# Designing an antibody Fv against a Streptomyces acyl carrier protein

The target is an acyl carrier protein from Streptomyces (residues unprefixed): MTDTTTALDAALVPDVIGKLVHCLAPAKRDITPTTRFISDLAYHSLAMAELGYIVEDLFELDALPYEQTMGLETVQDIVELIQKHLEAGEGTMPTAEQVQMALAPHGGDWPLAG

The starting Fv, with heavy (H:) and light (L:) chains each numbered sequentially, is: VH: EVQLQESGPSLVKPSQTLSLTCSVTGDSVTNGRWSWIRKFPGNKLEYMGYIDNSGRTYYHPSLKSRISITRDTSKNQYYLQLNSVTTEDTATYYCARGGLKYWGQGTSVTVSS VL: DIVLTQSPATLSVTPGDSVSLSCRASQSIDRYLHWYQQKSHESPRLLIKYASMLVSGIPSRFSGSGSGTDFTLSINSVETEDFGMYFCQQSRELPYTFGGGTKLEIK

In silico complex, binder last:
């Protein structure tokens, strides 16, 4: 039984980010590491900002400096940014419940083990 | 769901050390950022600091010389220690987790002779 | 430290009135501003995060707006359960800081 109160494995960062990016995307496409926010998913500045705040909230990150977010073009760019912070001991992996709560307002779902 | 509960003395004498415990259920104290906040008489709130998932701490600069935040993972608790208290440390103390979404009930501490 | 200034200090209203509470930051905090309600003998309850994102389970009569230095919490048609203290809090940088609060009380 996977505990919904236990932090998800950090290896799941790509999966969590992929679901968030898909749920918030103005244009729905299959998500791969090379998927581009603007040209593939039609992200506008408001959608990018909302994605940013949801990611910071979910992974418990401090507000990211502009230079860390400048040039984020692909899904993998965000995945690598988050992984870098987690490896430095900044931020925290969410639980399955926390991911589900972040996805639900946008029509997404995270399988709760159980 | 994550739940937090503060415990400790309600009365501490000046110059002593204030020690409070936050008991956590519904999540591991090694998962997340675990904070202490206090509310002074007159409704002024002060963020005191945190301990994070890796055990690193942050302390408010005005408290840095007197504050310690620690944890005990086997008990799923984290702690506030505030040395050399004065009457100005009289407040309600809260523990909180995450982006300050989950709060304990608060515990009232009076520093008085 | 980033200073948050809330106004008015006290707002007296009748149930059914609509109100706006102000929070101003001493420097830009982008949208890293959050609103809390605290009733007597309770812990703070998060209402709005990131200036305008309503927290799940909070009634839709609550809304938030603003960016930069000027922020507003609005309550459409105040209900008797809404009376209490309201605080803003910034998370743009450590230490996190809180506003001095606005007391919403019955007229």
């Amino acid at each position: 039984m996977t505990d919904t109160t236990t932090a998800l494995d950090a290896a799941l960062v790509p999966d969590v980010i992929g679901k968030l990016v898909h749920c918030l995307a103005p244009a729905k496409r299959d998500i791969t590491p090379t998927t581009r926010f603007i040209s593939d998913l039609a992200y506008h500045s408001l959608a990018m900002a909302e994605l940013g705040y949801i990611v910071e909230d979910l992974f418990e990150l401090d507000a990211l400096p502009y230079e860390q977010t400048m040039g984020l073009e692909t899904v993998q760019d965000i995945v690598e940014l988050i992984q870098k912070h987690l490896e430095a001991g900044e931020g925290t992996m969410p639980t399955a419940e926390q991911v589900q709560m972040a996805l639900a307002p946008h029509g997404g779902d995270w399988p709760l083990a159980g | 769901e994550v739940q937090l509960q503060e415990s400790g003395p309600s009365l501490v004498k000046p110059s002593q050390t204030l020690s409070l415990t936050c008991s956590v259920t519904g999540d591991s104290v090694t998962n997340g950022r675990w904070s202490w906040i206090r509310k002074f008489p007159g409704n002024k709130l002060e963020y005191m600091g945190y301990i994070d998932n890796s055990g690193r701490t942050y302390y408010h600069p005005s408290l840095k010389s007197r504050i310690s935040i620690t944890r005990d993972t086997s008990k799923n608790q984290y702690y506030l220690q505030l040395n050399s208290v004065t009457t100005e440390d009289t407040a309600t103390y809260y523990c909180a987790r995450g982006g300050l979404k989950y709060w304990g009930q608060g515990t009232s501490v009076t520093v008085s002779s | 430290d980033i200073v948050l200034t809330q106004s008015p200090a006290t707002l007296s209203v009748t149930p059914g009135d609509s109100v706006s509470l102000s929070c101003r930051a001493s420097q830009s905090i982008d949208r890293y501003l959050h609103w809390y309600q605290q009733k007597s003998h309770e812990s703070p309850r998060l209402l709005i995060k990131y200036a305008s994102m309503l927290v799940s389970g909070i009634p839709s009569r609550f809304s938030g707006s603003g960016s930069g230095t000027d922020f507003t919490l609005s309550i459409n048609s105040v209900e008797t359960e809404d009376f209490g203290m309201y605080f803003c809090q910034q998370s743009r940088e450590l230490p996190y800081t809180f506003g001095g609060g606005t007391k919403l009380e019955i007229k």

Every structure here, and every gain, loss or tie in binding, is computed rather than measured.

## The light-chain loops

If L:Arg92 to Leu were made, would binding suffer? Yes, it is predicted to suffer greatly. The CDR-L3 arginine rests against Ala63, whereas the variant has no reliable placement on the target. Losing positive charge near an acidic surface may matter, but that small contact does not explain the drop.

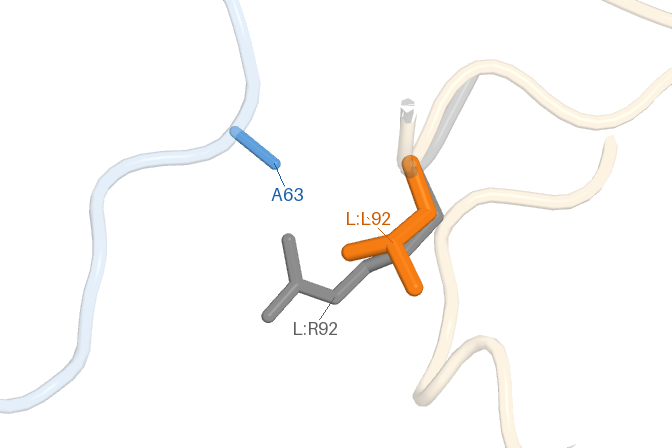
L:Arg92 to Leu near Ala63, overlaid on the earlier pose, with the old side chain gray, the new one orange and target residues blue. Only one of the repeated predictions is pictured each time, with dashes for its possible hydrogen bonds; the text counts only contacts that most of the models share.

With L:Arg31 to Trp and L:Tyr50 to Glu, does the binder become less sticky? Yes, far less, by prediction. Both original residues lie against Tyr53, and L:Tyr50, in CDR-L2, also covers Asp57. No convincing complex emerges. Glutamate may be repelled by Asp57, though either mutation could be responsible.

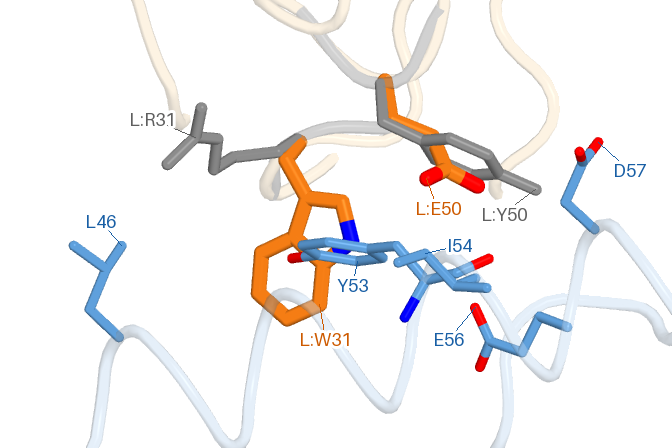
L:Arg31 to Trp and L:Tyr50 to Glu, overlaid on the earlier pose near Tyr53, Glu56 and Asp57.

## CDR-H2 and the surrounding loops

Does H:Asp52 to Arg favour binding or disfavour it? The prediction strongly favours it. The CDR-H2 aspartate only grazes Gly89. Arginine forms salt bridges with Asp62 and Glu90, packs against Glu90, and hydrogen-bonds to the backbones of Glu60 and Glu90. Nearby, H:Asn53 and H:Ser54 settle against Gly89, while H:Arg56 trades its hydrogen bond there for a salt bridge with Glu90.

The likely reason is that a long, positive side chain replaces a negative one between two acidic loops. This variant becomes the parent sequence.

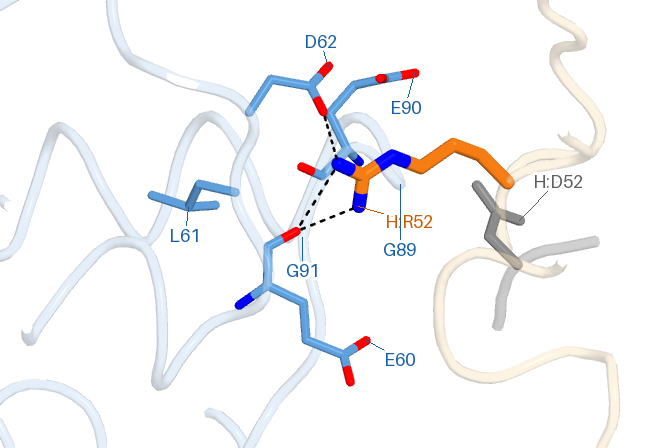
H:Asp52 to Arg among Glu60, Asp62, Gly89 and Glu90.

How would H:Arg52 to Lys with L:Tyr50 to Trp change the interaction? It is predicted to weaken sharply, leaving the binding mode uncertain. Lysine keeps the charge but lacks arginine's broad array of hydrogen-bond donors, and tryptophan may fit poorly over Tyr53 and Asp57. Their effects cannot be separated.

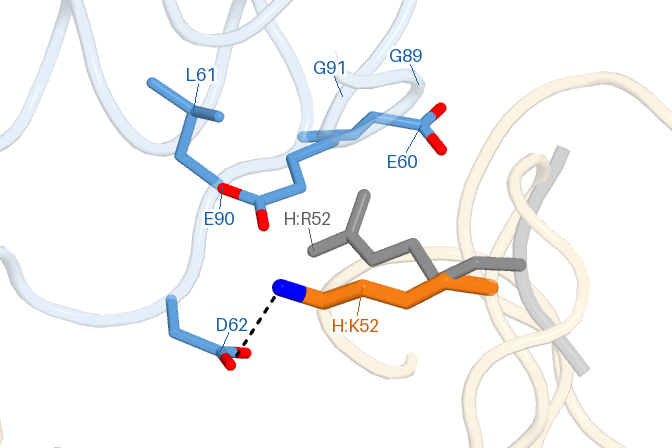
H:Arg52 to Lys near Glu60, Asp62 and Glu90.

Is a variant with H:Arg52 to Asn, L:Arg31 to Tyr and L:Ser91 to Gly worth synthesizing for tighter binding? No, its predicted binding is much worse, with no dependable pose. Asparagine cannot form H:Arg52's salt bridges. The variant also replaces L:Arg31, which now both packs and makes a backbone hydrogen bond with Tyr53, and a serine that brushes Ala63.

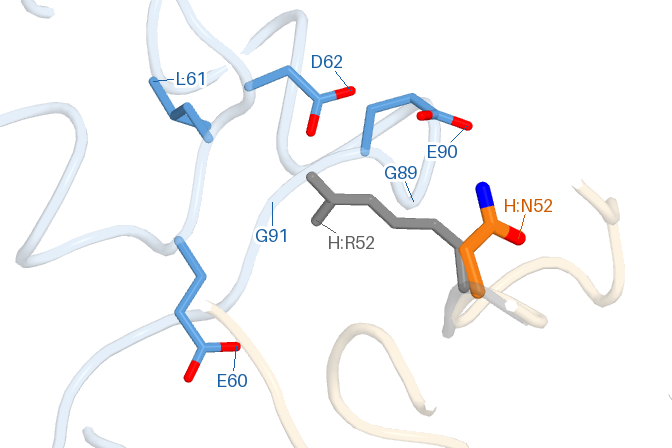
H:Arg52 to Asn, overlaid on the earlier pose near Glu60, Asp62 and Glu90.

Would binding suffer under H:Arg52 to Lys, L:Arg31 to Ile and L:Tyr50 to Leu? Yes, a large loss is expected, and no clear pose is found. Aliphatic side chains may be poor partners for the partly polar Tyr53 and Asp57 patch, but the arginine linking the acidic loops is also gone.

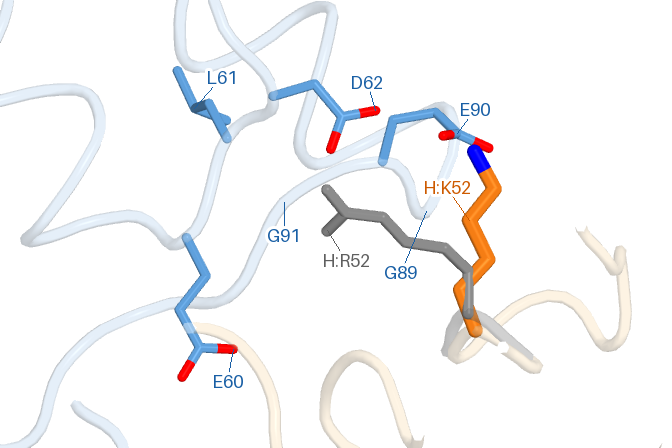
H:Arg52 to Lys, overlaid on the earlier pose beside Glu60, Asp62 and Glu90.

Do H:Gly32 to Pro and L:Ser56 to Gly make the binder less sticky? Yes, much less in the model, which cannot place it confidently. H:Gly32, in CDR-H1, makes a backbone hydrogen bond with Thr92, while L:Ser56 only skims Met101. Proline restricts the backbone and lacks an amide hydrogen, so it may disturb that bond, although it is not tested alone.

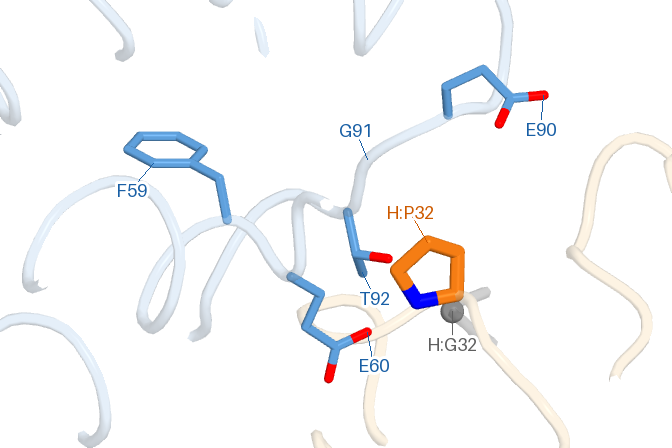
H:Gly32 to Pro, overlaid on the earlier pose near Glu60 and Thr92.

Does combining H:Arg52 to Phe, L:Asp30 to Ser and L:Arg92 to Leu favour binding? It is predicted to disfavour it heavily, and the complex is ill defined. The light-chain residues have only marginal contacts, with Tyr53 and Ala63 respectively. Phenylalanine is a plausible cause, since it offers the acidic loops neither charge nor side-chain hydrogen bonds.

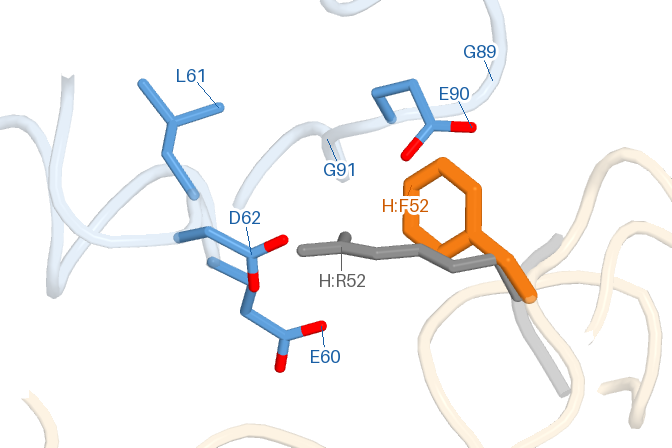
H:Arg52 to Phe, overlaid on the earlier pose near Glu60, Asp62 and Glu90.

## The Thr92 loop and the Tyr53 helix

How would H:Gly32 to Ser with L:Asp30 to Glu alter the interaction? It would weaken greatly, according to the prediction. Serine hydrogen-bonds to Glu60 in place of glycine's bond to Thr92, and L:Glu30 brushes Tyr66 instead of Tyr53. H:Arg56 gains a hydrogen bond to the Ala88 backbone, but H:Arg52 loses its Glu90 salt bridge, H:Asn53 its Gly89 packing and L:Arg31 its Tyr53 hydrogen bond. The new bonds apparently do not repay those losses.

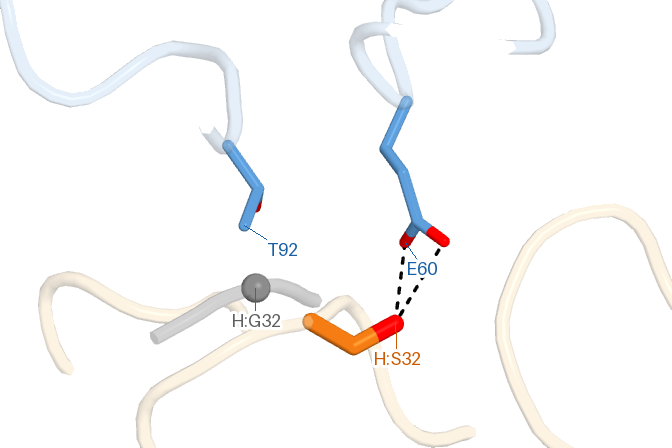
H:Gly32 to Ser with Glu60 and Thr92.

Is H:Arg52 to Glu with L:Asp30 to Gly worth making for tighter binding? No, it is expected to bind far worse, and its pose is unresolved. L:Asp30 offers little contact to lose, whereas H:Glu52 puts negative charge back near Asp62 and Glu90, probably causing repulsion.

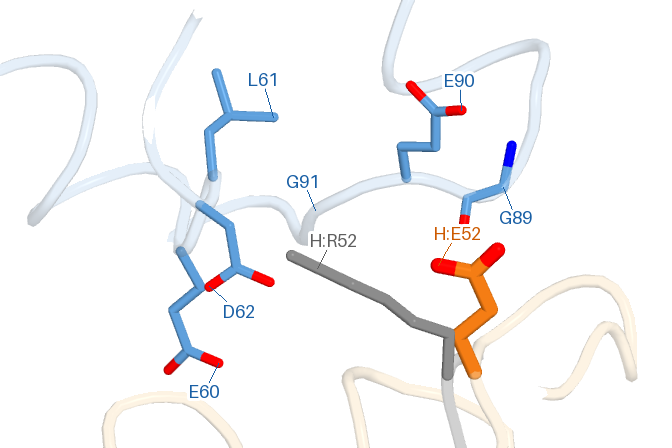
H:Arg52 to Glu near Glu60, Asp62 and Glu90.

If H:Gly32 to Ser, H:Arg52 to Lys and H:Ser54 to Gln were made, would binding suffer? Yes, severely in the prediction, with no trustworthy pose. These mutations together disturb the contacts with Thr92, the acidic loops and Gly89, so none can be singled out.

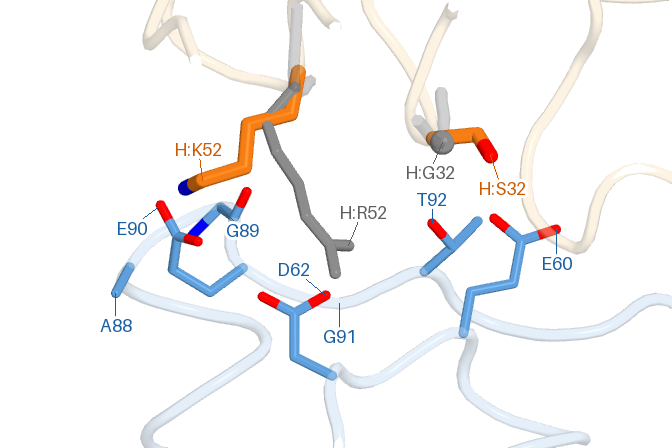
H:Arg52 to Lys and H:Gly32 to Ser, overlaid on the earlier pose near Asp62, Glu90 and Thr92.

With L:Tyr50 to Lys, is the binder less sticky? Yes, its computed binding is far weaker. Lysine still packs against Tyr53, adding a hydrogen bond to its backbone and a salt bridge with Glu56. However, the Asp57 packing disappears, as does L:Arg31's hydrogen bond to Tyr53. Tyrosine's flat ring seems to suit this helix better than extra charge does.

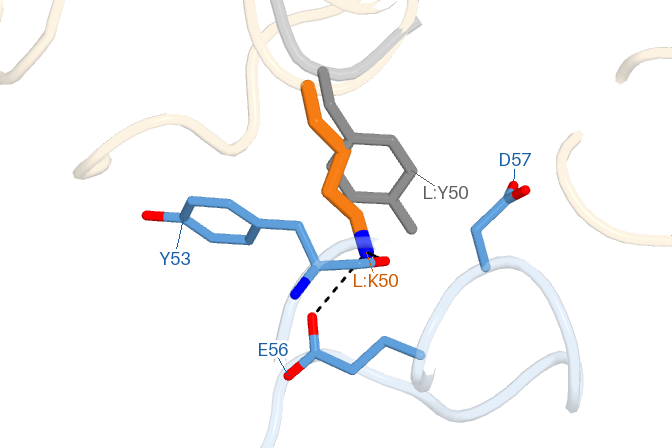
L:Tyr50 to Lys beside Tyr53, Glu56 and Asp57.

Does H:Gly32 to Ser alone favour binding or disfavour it? The model strongly disfavours it, and this time finds no reliable pose. This trial isolates the mutation: even a small side chain is costly where glycine bonds to Thr92, perhaps because the loop needs glycine's compactness or backbone freedom.

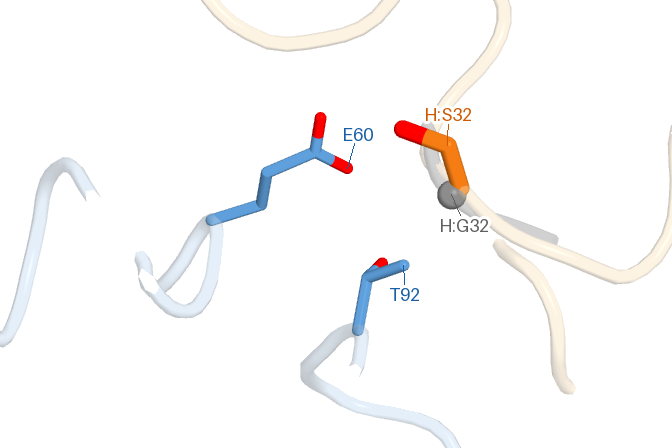
H:Gly32 to Ser, overlaid on the earlier pose near Glu60 and Thr92.

## The acidic stretch from Glu56 to Asp62

How would H:Arg56 to Asn, H:Gly99 to Lys and L:Arg92 to Leu change the interaction? Predicted binding stays about level, so the parent sequence is kept. In CDR-H3, where glycine makes no lasting contact, H:Lys99 packs against Glu60 and hydrogen-bonds to the Leu61 backbone. L:Met53 also gains packing with Tyr53.

Meanwhile, H:Asn56 loses arginine's hold on Glu90, H:Arg52 loses its polar bonds there, and H:Asn53 leaves Gly89. Gains and losses may cancel. L:Leu92 grazes Ala63 just as the parent's arginine does, so its earlier cost seems to depend on context.

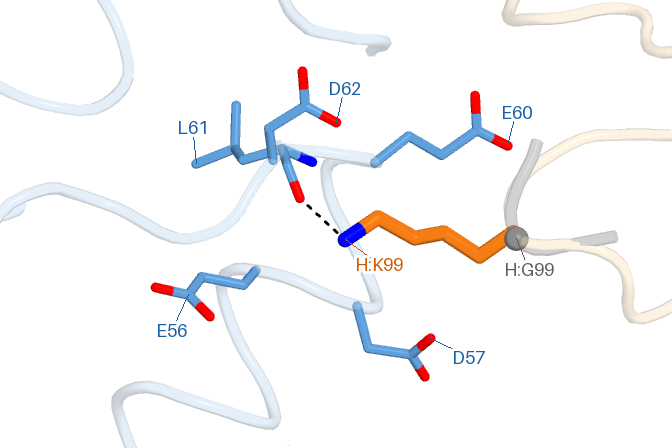
H:Gly99 to Lys near Glu60 and Leu61.

Is H:Gly99 to Lys with L:Leu94 to Lys worth synthesizing for tighter binding? Yes, it is predicted to bind better, and it becomes the parent sequence. Neither original residue holds a steady contact. H:Lys99 again reaches Glu60 and Leu61, while L:Lys94, in CDR-L3, forms a salt bridge with Asp62.

H:Arg56 gains a hydrogen bond to the Ala88 backbone, although H:Arg52 loses one to Glu90 and H:Asn53 loses contacts with Gly89 and Gly91. Both lysines plausibly complement the acidic loop, but their shares are unknown.

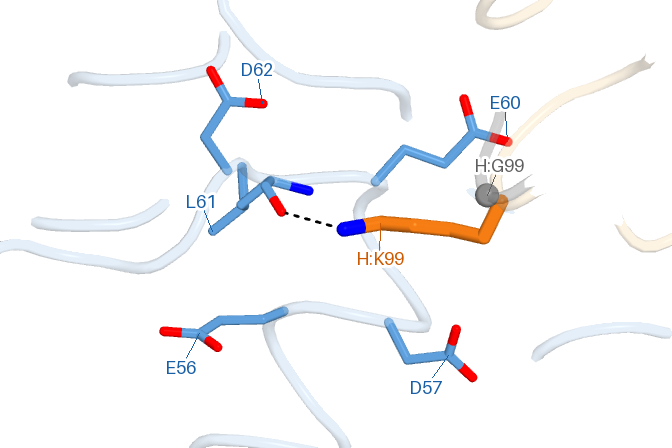
H:Gly99 to Lys beside Glu60, Leu61 and Asp62.

Would binding suffer with H:Trp34 to Ala, H:Asn53 to Pro and L:Tyr32 to Arg? No, it is predicted to improve, and these mutations are kept. L:Arg32, in CDR-L1, preserves tyrosine's packing with Tyr53 and Ala63 and turns the Glu56 hydrogen bond into a salt bridge. H:Pro53 sits against Thr92, which asparagine only skims. H:34 has no steady target contact before or after.

Elsewhere, H:Tyr50 packs against Asp62, L:Tyr50 hydrogen-bonds to Glu56, and H:Arg52 regains its Glu90 backbone bond, while H:Arg97 loses its Glu60 salt bridge. Better charge pairing and packing may both contribute.

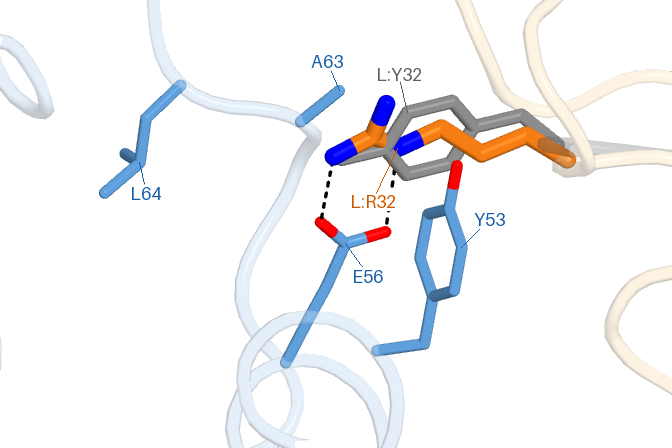
L:Tyr32 to Arg among Tyr53, Glu56 and Ala63.

## What the target wants

This last variant is the best overall, with a confidently modelled interface and far stronger predicted binding than the start. It carries H:Trp34 to Ala, H:Asp52 to Arg, H:Asn53 to Pro, H:Gly99 to Lys, L:Tyr32 to Arg and L:Leu94 to Lys.

Its sequence is: VH: EVQLQESGPSLVKPSQTLSLTCSVTGDSVTNGRASWIRKFPGNKLEYMGYIRPSGRTYYHPSLKSRISITRDTSKNQYYLQLNSVTTEDTATYYCARGKLKYWGQGTSVTVSS VL: DIVLTQSPATLSVTPGDSVSLSCRASQSIDRRLHWYQQKSHESPRLLIKYASMLVSGIPSRFSGSGSGTDFTLSINSVETEDFGMYFCQQSREKPYTFGGGTKLEIK

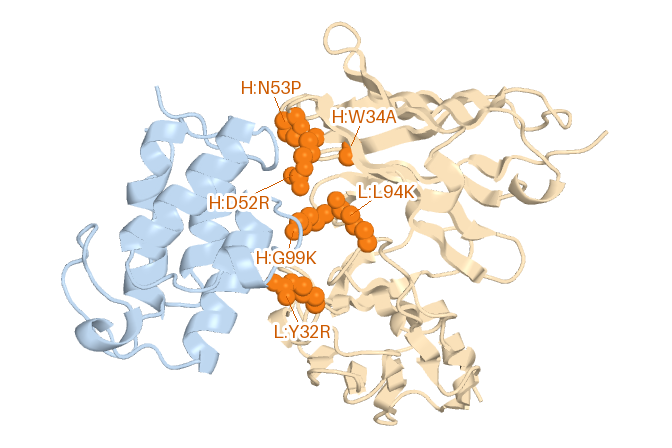
The final complex, with the target pale blue, the binder pale orange and side chains that differ from the start as orange spheres.

The predictions favour long, positive side chains facing the target's acids. The clearest case is H:Arg52, which links Glu60, Asp62 and Glu90. Around it, H:Arg33 and L:Lys94 pair with Asp62, H:Arg56 with Glu90, L:Arg32 with Glu56 and L:Lys49 with Asp57, while H:Lys99 lies against Glu60. H:Tyr50 and L:Tyr96 add hydrogen bonds to Asp62.

Shape matters too. The preferred design keeps L:Tyr50 and L:Arg31 against the Tyr53 helix, and compact H:Gly32, H:Pro53 and H:Ser54 beside the loop from Gly89 to Thr92.

The predictions argue against an acid at H:52, a side chain at H:32 and lysine at L:50. Every variant that replaces H:Arg52 also fares far worse, even with lysine, although each carries other mutations. Added positive charge appears most useful where it reaches an acid while preserving the existing packing.